# Fitting a two-helix minibinder to a STAS domain protein

A phenylalanine on one of the target's helices sits where both helices of a small binder converge. Around it lie hydrophobic side chains, a loop studded with aspartates and a rim of glutamates. The target is a STAS domain-containing protein from a Planctomycetota bacterium, and its partner here is a 67-residue minibinder.

Target sequence: MSPSSSYSRPGEGHFLVAKSDDIVFVQVVGLGTMNNSIGFQQFIVNLEGKERRKFIFDLSLCDGFDSTFMGILLGISREAKLVVLVNTLEDHSRILGEVGIDKFVQLCDSPVELPEIELQRLESSAVSQNERQRVVLSAHENLVQLDSRNKEEFGQFVDLLRDELGDETPL

Starting binder: VLERIRILLRALLRILRFVLEQARRRRERRRERGEPDEDVFTDEDAMRVIDDGSDFFIDLAREIARR

A model of the two together, with the target as the first chain:
Amino acid sequence: MSPSSSYSRPGEGHFLVAKSDDIVFVQVVGLGTMNNSIGFQQFIVNLEGKERRKFIFDLSLCDGFDSTFMGILLGISREAKLVVLVNTLEDHSRILGEVGIDKFVQLCDSPVELPEIELQRLESSAVSQNERQRVVLSAHENLVQLDSRNKEEFGQFVDLLRDELGDETPL
Amino acid sequence: VLERIRILLRALLRILRFVLEQARRRRERRRERGEPDEDVFTDEDAMRVIDDGSDFFIDLAREIARR
Repeated sequence: MSPSSSYSRPGEGHFLVAKSDDIVFVQVVGLGTMNNSIGFQQFIVNLEGKERRKFIFDLSLCDGFDSTFMGILLGISREAKLVVLVNTLEDHSRILGEVGIDKFVQLCDSPVELPEIELQRLESSAVSQNERQRVVLSAHENLVQLDSRNKEEFGQFVDLLRDELGDETPL
Repeated sequence: VLERIRILLRALLRILRFVLEQARRRRERRRERGEPDEDVFTDEDAMRVIDDGSDFFIDLAREIARR
């Protein structure tokens, strides 16, 4: 066990997850950023039956999140049966609205307690820089495809990442 | 090369803006209410976020410069 060399630092962030029936509970603790969202994306990719699942994201302990997290969230919303964000703050809702994904998820600002289910902290897997770039690219492609304002904001970045990765079909 | 580095820098700043603006507004609201500094997101946390985010872009910039 190597907790002291961990992927997580004060003021960084992490994800707590649990599965119960067809519901996936996700608690975002601290910041949902490019760095820690890669492990979360891997958890999502390895999940079976996403089309039947309902995702409940608890934002009560969330200090903030960036465009990579939001792009991943949009990707989930396209595959899942339902995505609900609970315990949201006004700042959360406003930022989601700036990228246009508030229309693809349900936002609930009423207090909600998660069931007493044991949540597991997701650890970041060791991933290559190529894998990190592909996650970041995919998340921003989702945003760019959604709204012309996102295309203006991130379109050149997406094009650049595609060029660097060769934009090849996965082997 | 220089134009691609400018694109990366612009993207980095936009990505960081989402986090830093949220932290700034949270801090401002707490000061307006006179609440103690119990919150986890500090200036030190903001610097850590910038440092961590920069590593990804530095590695990517090195790859671009190699081409």

Every structure and every effect on binding described here is a computed judgement, with nothing measured. Each design applies a few swaps to the best binder so far, the incumbent, and is compared with it. Swaps are always in the binder, and target residues are labelled as such.

## The contact faces of the two helices

The first design combines p.Leu8Tyr and p.Val19Tyr, and the modelled interface deteriorates sharply. Leu8 originally rests on the target's Phe157 and Leu160, and Val19 on the target's Leu31, Phe65 and Asp66. The variant cannot be placed reliably, perhaps because these spots lack room for tyrosine.

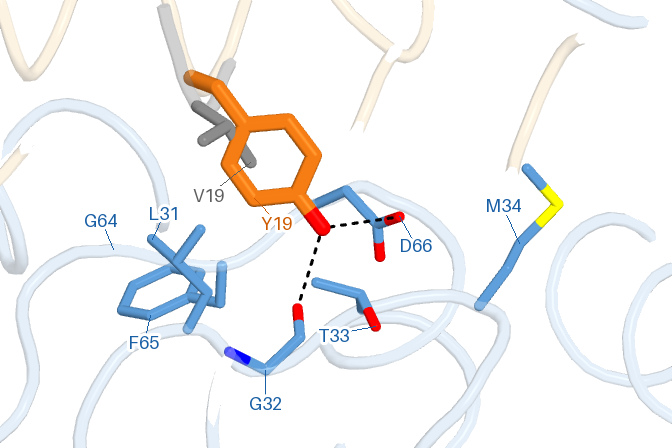
Close-up of p.Val19Tyr beside target Leu31, Phe65 and Asp66, with the old side chain gray, the new one orange and target residues blue. Each close-up shows one of several predicted models, with close polar atoms joined by dashes; some don't hold up in repeat predictions, and the text doesn't count them.

Together, p.Arg4Trp, p.Ile15Asp and p.Ile64Asn are predicted to impair binding severely. Arg4 and Ile64 had both leaned on the target's Leu160, and Ile15 on the target's Asp66. No dependable pose emerges, but putting a carboxylate beside another is a plausible liability.

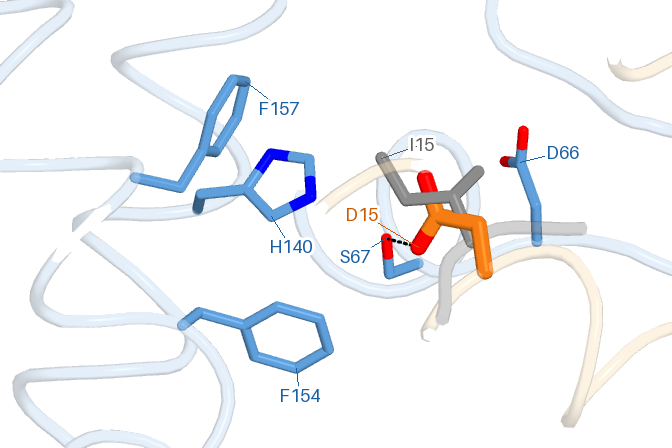
p.Ile15Asp with target Asp66, Ser67, His140 and Phe157.

With p.Arg4Met and p.Glu63Gln, the modelled interface improves. Met4 keeps the contact with the target's Leu160 using an uncharged side chain. Glu63 had sat close to the like-charged target Glu164; Gln63 hydrogen-bonds to it and retains the bond to target Gln133. Relief of repulsion is a likely contributor, and both swaps enter the incumbent.

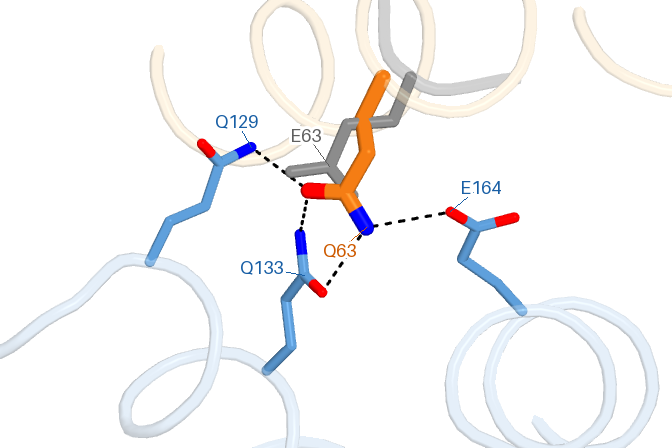
p.Glu63Gln with target Gln129, Gln133 and Glu164.

## Around the target's Glu153 and Asp63

Next come p.Ala11Gln, p.Gln22Phe and p.Glu32Arg, with a large predicted loss of binding. Gln11 keeps alanine's contact with target Phe157 and bonds to the backbone of target Glu153, a bond Arg14 now loses. Phe22 reaches target Asp91 and His92 but cannot reproduce glutamine's bond to the backbone of target Phe65. Position 32 stays clear of the target. These exchanges do not readily explain so large a drop.

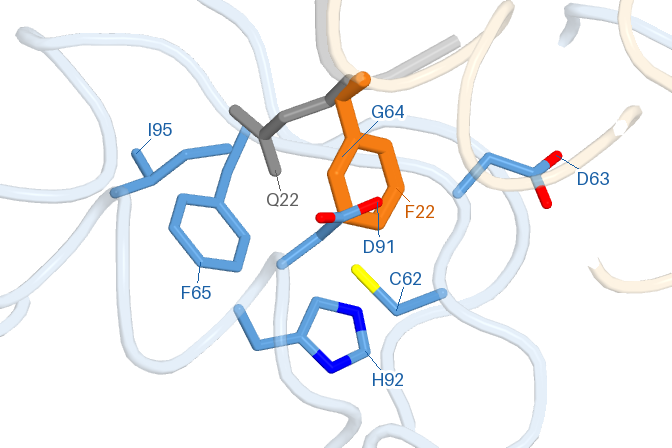
p.Gln22Phe with target Gly64, Phe65, His92 and Ile95.

The modelled interface also deteriorates badly under p.Arg14His, p.Glu21Lys and p.Phe57Ile. His14 reduces a salt bridge with target Glu153 to a hydrogen bond, and Lys21 forfeits the bridge to target Arg94. Ile57 falls short of target Met34 and Phe157, both of which the phenylalanine ring covered, so lost packing may compound the lost charge pairs.

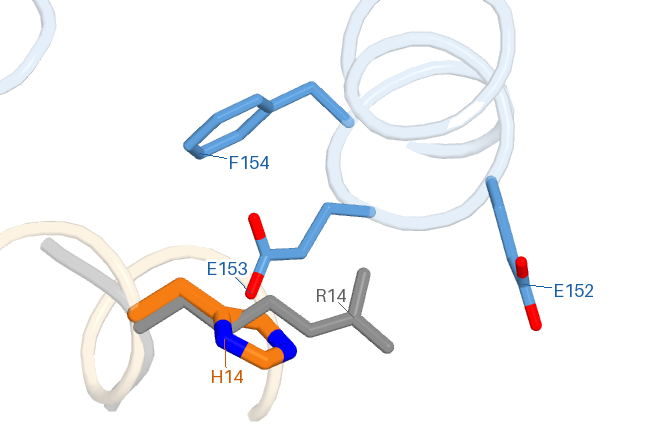
p.Arg14His with target Glu152, Glu153 and Phe154.

A design carrying p.Arg26Glu, p.Asp52Pro and p.Phe56Met is predicted to impair binding heavily. It has no trustworthy pose, so only the old contacts offer clues. Arg26 had paired with target Asp63, which glutamate would repel. Proline could distort the backbone that bonded to target Asn35, and methionine replaces a ring lodged among target Met34, Arg132, Gln133 and Val136.

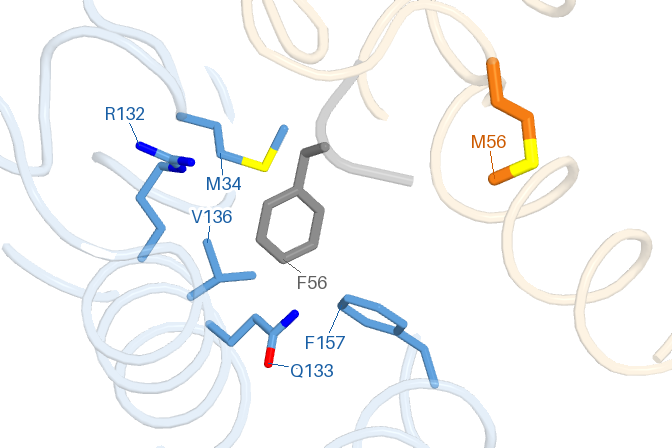
p.Phe56Met, overlaid on the incumbent's pose, with target Met34, Arg132, Gln133 and Val136.

## The target's Phe65 loop

The swaps p.Val19Ala, p.Asp39Leu and p.Val40Ile are predicted to improve binding. Ala19 gives up valine's contacts with target Leu31 and Thr33 but makes a backbone-to-backbone hydrogen bond with target Phe65, while Ile15 gains target His140 and Phe157. The smaller side chain may let helix 1 settle closer. Leu39 loses a hydrogen bond to target Tyr7, and both it and Ile40 only graze target Pro10. All three swaps are carried forward.

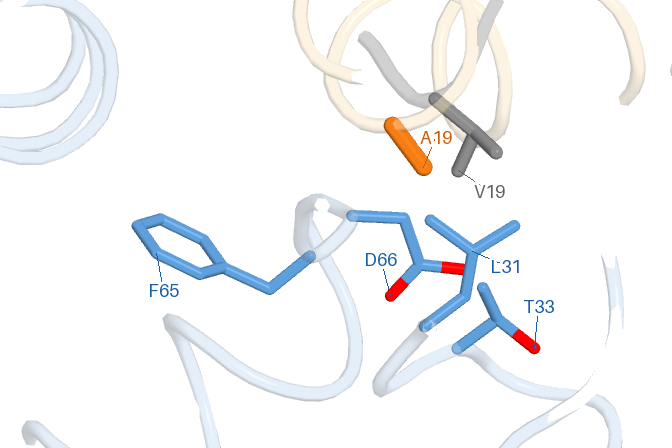
p.Val19Ala with target Leu31, Thr33, Phe65 and Asp66.

Adding p.Gln22Met, p.Arg26Ala and p.Glu35Asp improves the modelled interface again. Met22 loses glutamine's hydrogen bond but spreads from target Gly64, Phe65 and Ile95 onto Asp91 and His92. Phenylalanine reached similar residues, so methionine's flexibility may matter, though the accompanying swaps differ. Ala26 still touches target Asp63 without the salt bridge, position 35 makes no lasting contact, and Ile15 gains a backbone bond with target Ser67. This design becomes the incumbent.

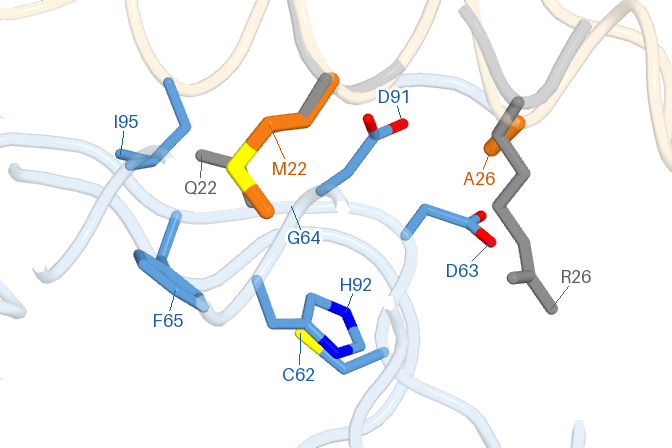
p.Gln22Met and p.Arg26Ala with target Asp63, Phe65, His92 and Ile95.

## The target's Glu164 and Met70 patches

With p.Arg17Ile, p.Asp52Tyr and p.Ile64Val, the modelled interface deteriorates. Ile17 loses arginine's salt bridge to target Glu153, and the shorter Val64 hardly reaches target Leu160 and Glu164. Tyr52 lies more fully against target Asn35 than aspartate did, apparently without making up the difference.

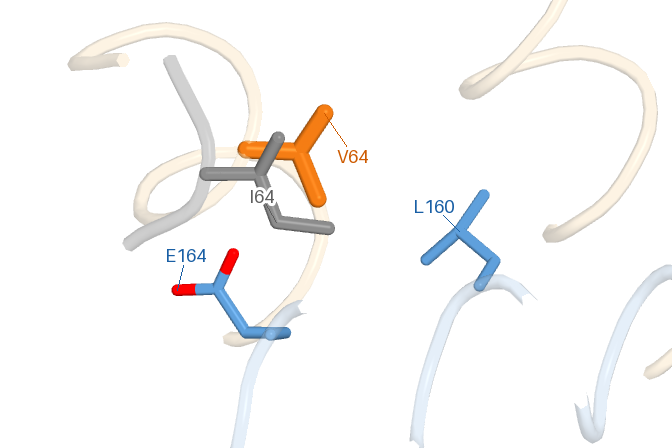
p.Ile64Val with target Leu160 and Glu164.

Combining p.Arg14Ala, p.Phe18Pro and p.Gln63Lys leaves predicted binding about level, so the incumbent stays. Ala14 touches target Glu153 without the salt bridge. Pro18 keeps target Met70 and Ile95 but loses Ser67 and Val99, and Lys63 keeps the hydrogen bond to target Gln133 but not to Glu164. The contacts do not explain this tolerance, which is surprising for a proline inside a helix.

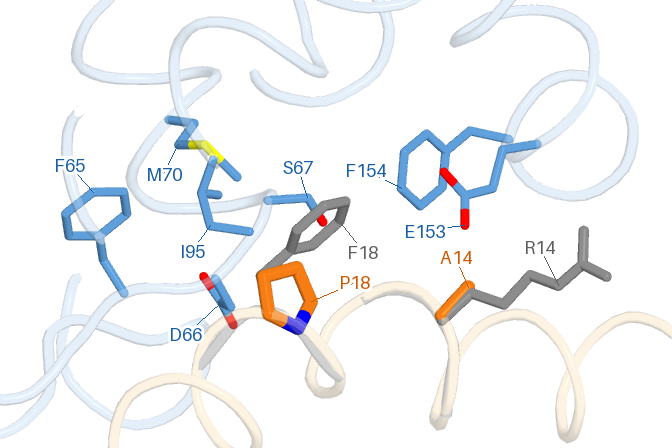
p.Phe18Pro and p.Arg14Ala with target Met70, Ile95 and Glu153.

When p.Arg14Ala and p.Phe18Pro come with p.Asp37Glu, the modelled interface is again essentially unchanged. Pro18 now touches only target Met70, Ala14 remains beside target Glu153, and position 37 stays away from the target. Neither the arginine's charge nor the aromatic ring appears essential here.

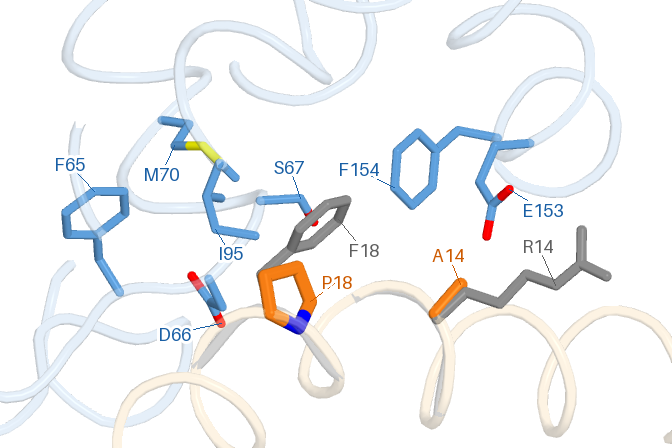
p.Phe18Pro and p.Arg14Ala with target Ser67, Met70, Glu153 and Phe154.

The set p.Phe18Pro, p.Arg25Ala and p.Gln63Arg is predicted to impair binding. Pro18 again holds target Met70 and Ile95. Ala25 drops the salt bridge to target Asp91, and Arg63 loses glutamine's bonds to target Gln133 and Glu164. Since the proline was tolerated before, the other two swaps are the likelier causes.

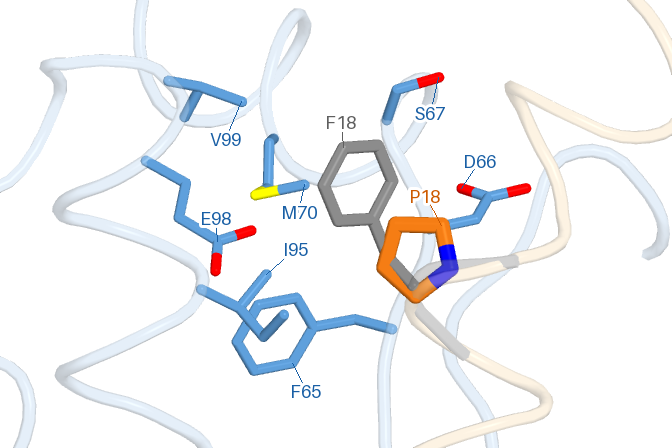
p.Phe18Pro with target Met70, Ile95 and Val99.

## The binder's connecting loop and helix 2

After p.Ala19His, p.Glu38Phe and p.Leu60His, the modelled interface deteriorates steeply, and the binder finds no convincing placement. Ala19 had nestled against target Phe65 and Asp66, Glu38 had brushed target Pro10, and Leu60 had met target Leu161. Histidine may be too bulky at position 19 and too polar at 60.

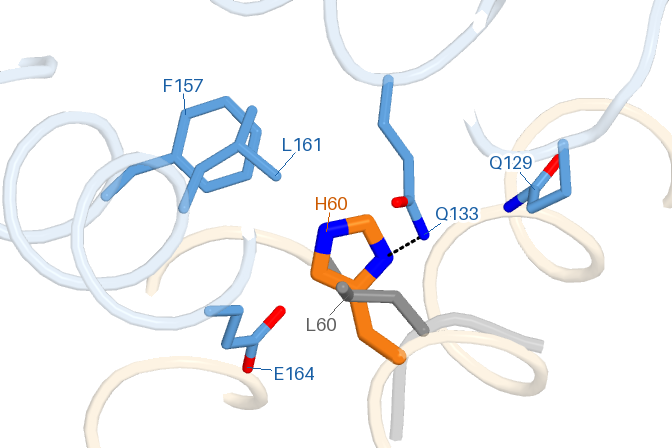
p.Leu60His with target Gln133, Phe157, Leu161 and Glu164.

Pairing p.Leu39Asp with p.Gln63Arg weakens predicted binding. In the incumbent, Leu39 lies against target Tyr7, a contact the restored aspartate lacks. Arg63 again forms neither of glutamine's hydrogen bonds. An opposite charge near target Glu164 seems of little use unless the side chain can engage it.

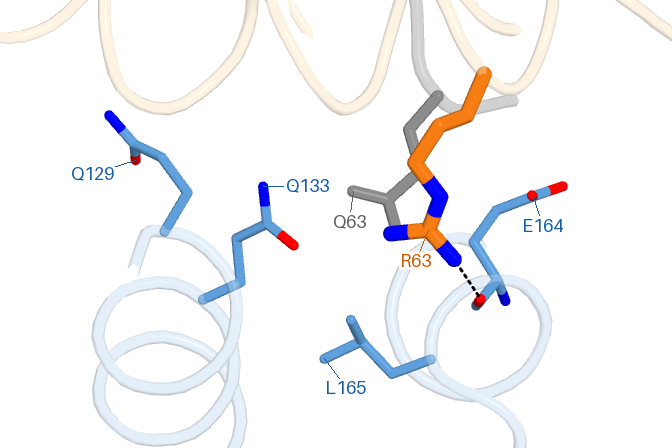
p.Gln63Arg with target Gln133, Glu164 and Leu165.

For p.Glu3Leu, p.Arg29His and p.Phe57Tyr, the prediction is impaired binding. Leu3 loses only a glancing contact with target Gln156, but His29 abandons both target Leu89 and the salt bridge to target Asp91. Tyr57 keeps target Phe157 and loses Met34, hinting that the added hydroxyl fits poorly.

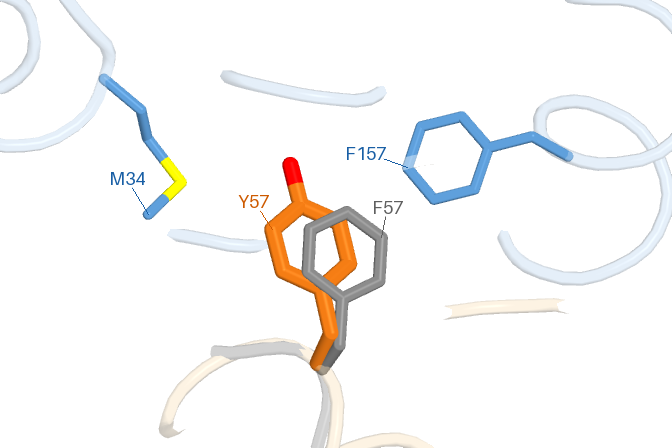
p.Phe57Tyr with target Met34 and Phe157.

## From the target's Phe157 to its Asn35 loop

The modelled interface deteriorates greatly with p.Ile15Phe, p.Arg29Lys and p.Asp45Phe. Ile15 had fitted among target Asp66, His140, Phe154 and Phe157, with a backbone bond to target Ser67. Phe15 contacts only target Met34, suggesting that the ring cannot occupy the same space. Lys29 trades the bridge to target Asp91 for backbone bonds to target Ser60 and Cys62, while Phe45 extends from target Pro10 to Gly11 and Leu31.

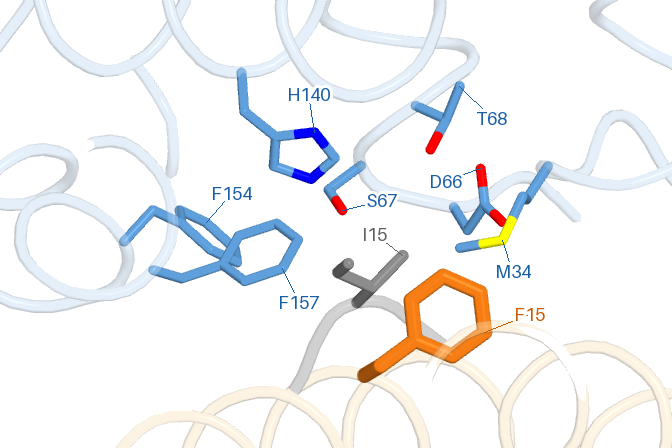
p.Ile15Phe with target Met34, Asp66, His140 and Phe157.

Introducing p.Arg14Ala and p.Gly53Asn makes no clear difference to predicted binding, and neither is kept. Ala14 once more gives up the bridge to target Glu153. Asn53 adds packing against target Asn35 and still hydrogen-bonds to it, while another bond to that residue shifts from Val49 to Asp52. This looks like an even trade.

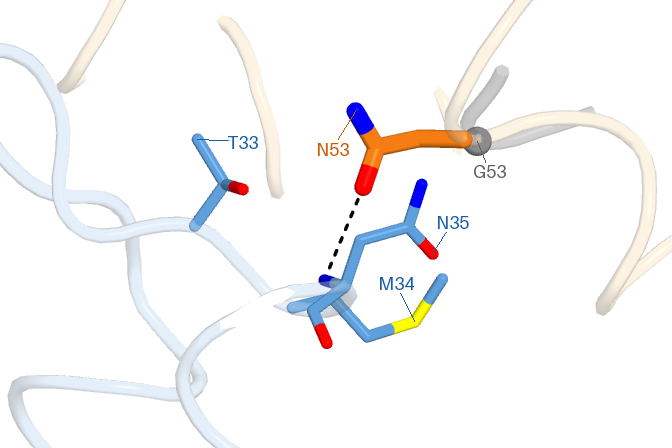
p.Gly53Asn with target Thr33, Met34 and Asn35.

The design with p.Ile7Leu, p.Glu21Asp and p.Arg25Met is predicted to impair binding. Leu7 retains target Gln156 and Leu160 but misses Phe157, so the position of the side chain's branch may matter. Asp21 loses faint contacts with target Arg94 and Ile95. Met25 still touches target Asp91 but cannot pair with its charge.

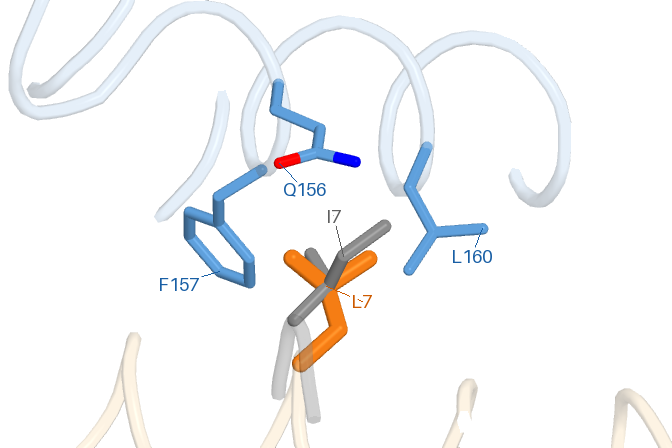
p.Ile7Leu with target Gln156, Phe157 and Leu160.

Under p.Ala19Leu, p.Arg48Leu and p.Asp59Glu, the modelled interface deteriorates. Leu19 gains target Thr33 but loses the backbone bond to target Phe65, and Ile15 loses its hold on target Ser67, His140 and Phe157. This largely reverses the changes seen with alanine, as though the helix were propped away. Leu48 also loses arginine's bond to the backbone of target Pro10, and Glu59 slips from target Gln129.

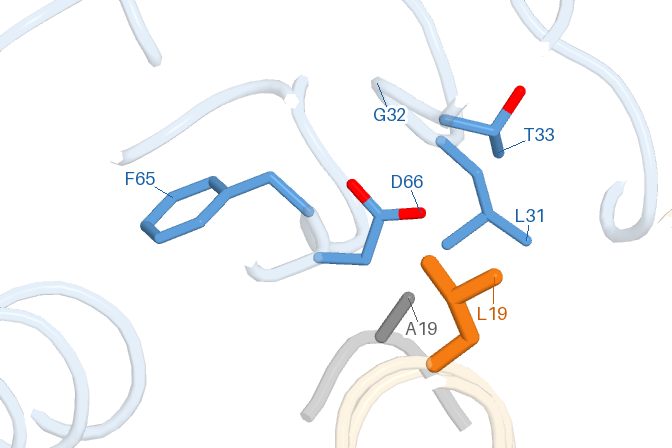
p.Ala19Leu with target Thr33, Phe65 and Asp66.

## The whole interface

The best design carries p.Arg4Met, p.Val19Ala, p.Gln22Met, p.Arg26Ala, p.Glu35Asp, p.Asp39Leu, p.Val40Ile and p.Glu63Gln. Its modelled interface is confidently placed and greatly improved over the start.

Final binder: VLEMIRILLRALLRILRFALEMARRARERRRERGDPDELIFTDEDAMRVIDDGSDFFIDLARQIARR

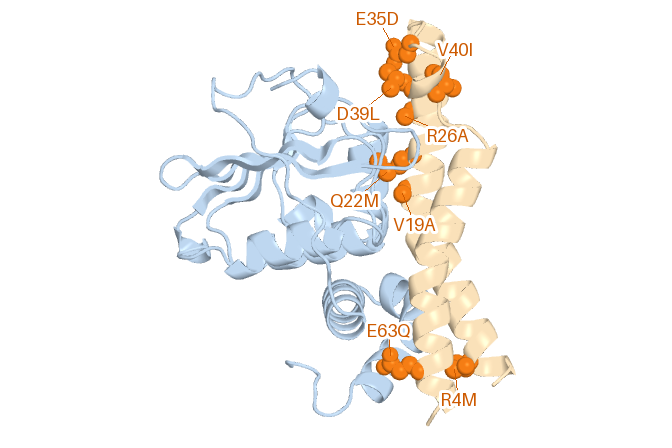
The final complex, with the target pale blue, the binder pale orange and side chains that differ from the start as orange spheres.

No swap was tested alone, so the preferences are inferred from combinations. The predictions favor a hydrophobic core of binder Ile7, Leu8, Ala11, Ile15 and Phe57 around the target's Phe157. Phe56 covers target Met34 and Val136, while Met4, Leu60 and Ile64 line target Leu160 and Leu161. Against the target's Phe65 loop, they favor a small residue at binder position 19, which allows backbone contact, and a flexible methionine at 22.

At the rim, the predictions favor arginines at binder positions 25 and 29 facing target Asp91, and a neutral glutamine at 63 bridging target Gln133 and Glu164. Positions 14 and 18 look more forgiving than their contacts suggest. They disfavor bulk at 19, an acid or aromatic ring at 15, shorter side chains at 57 and 64, and arginine at 63.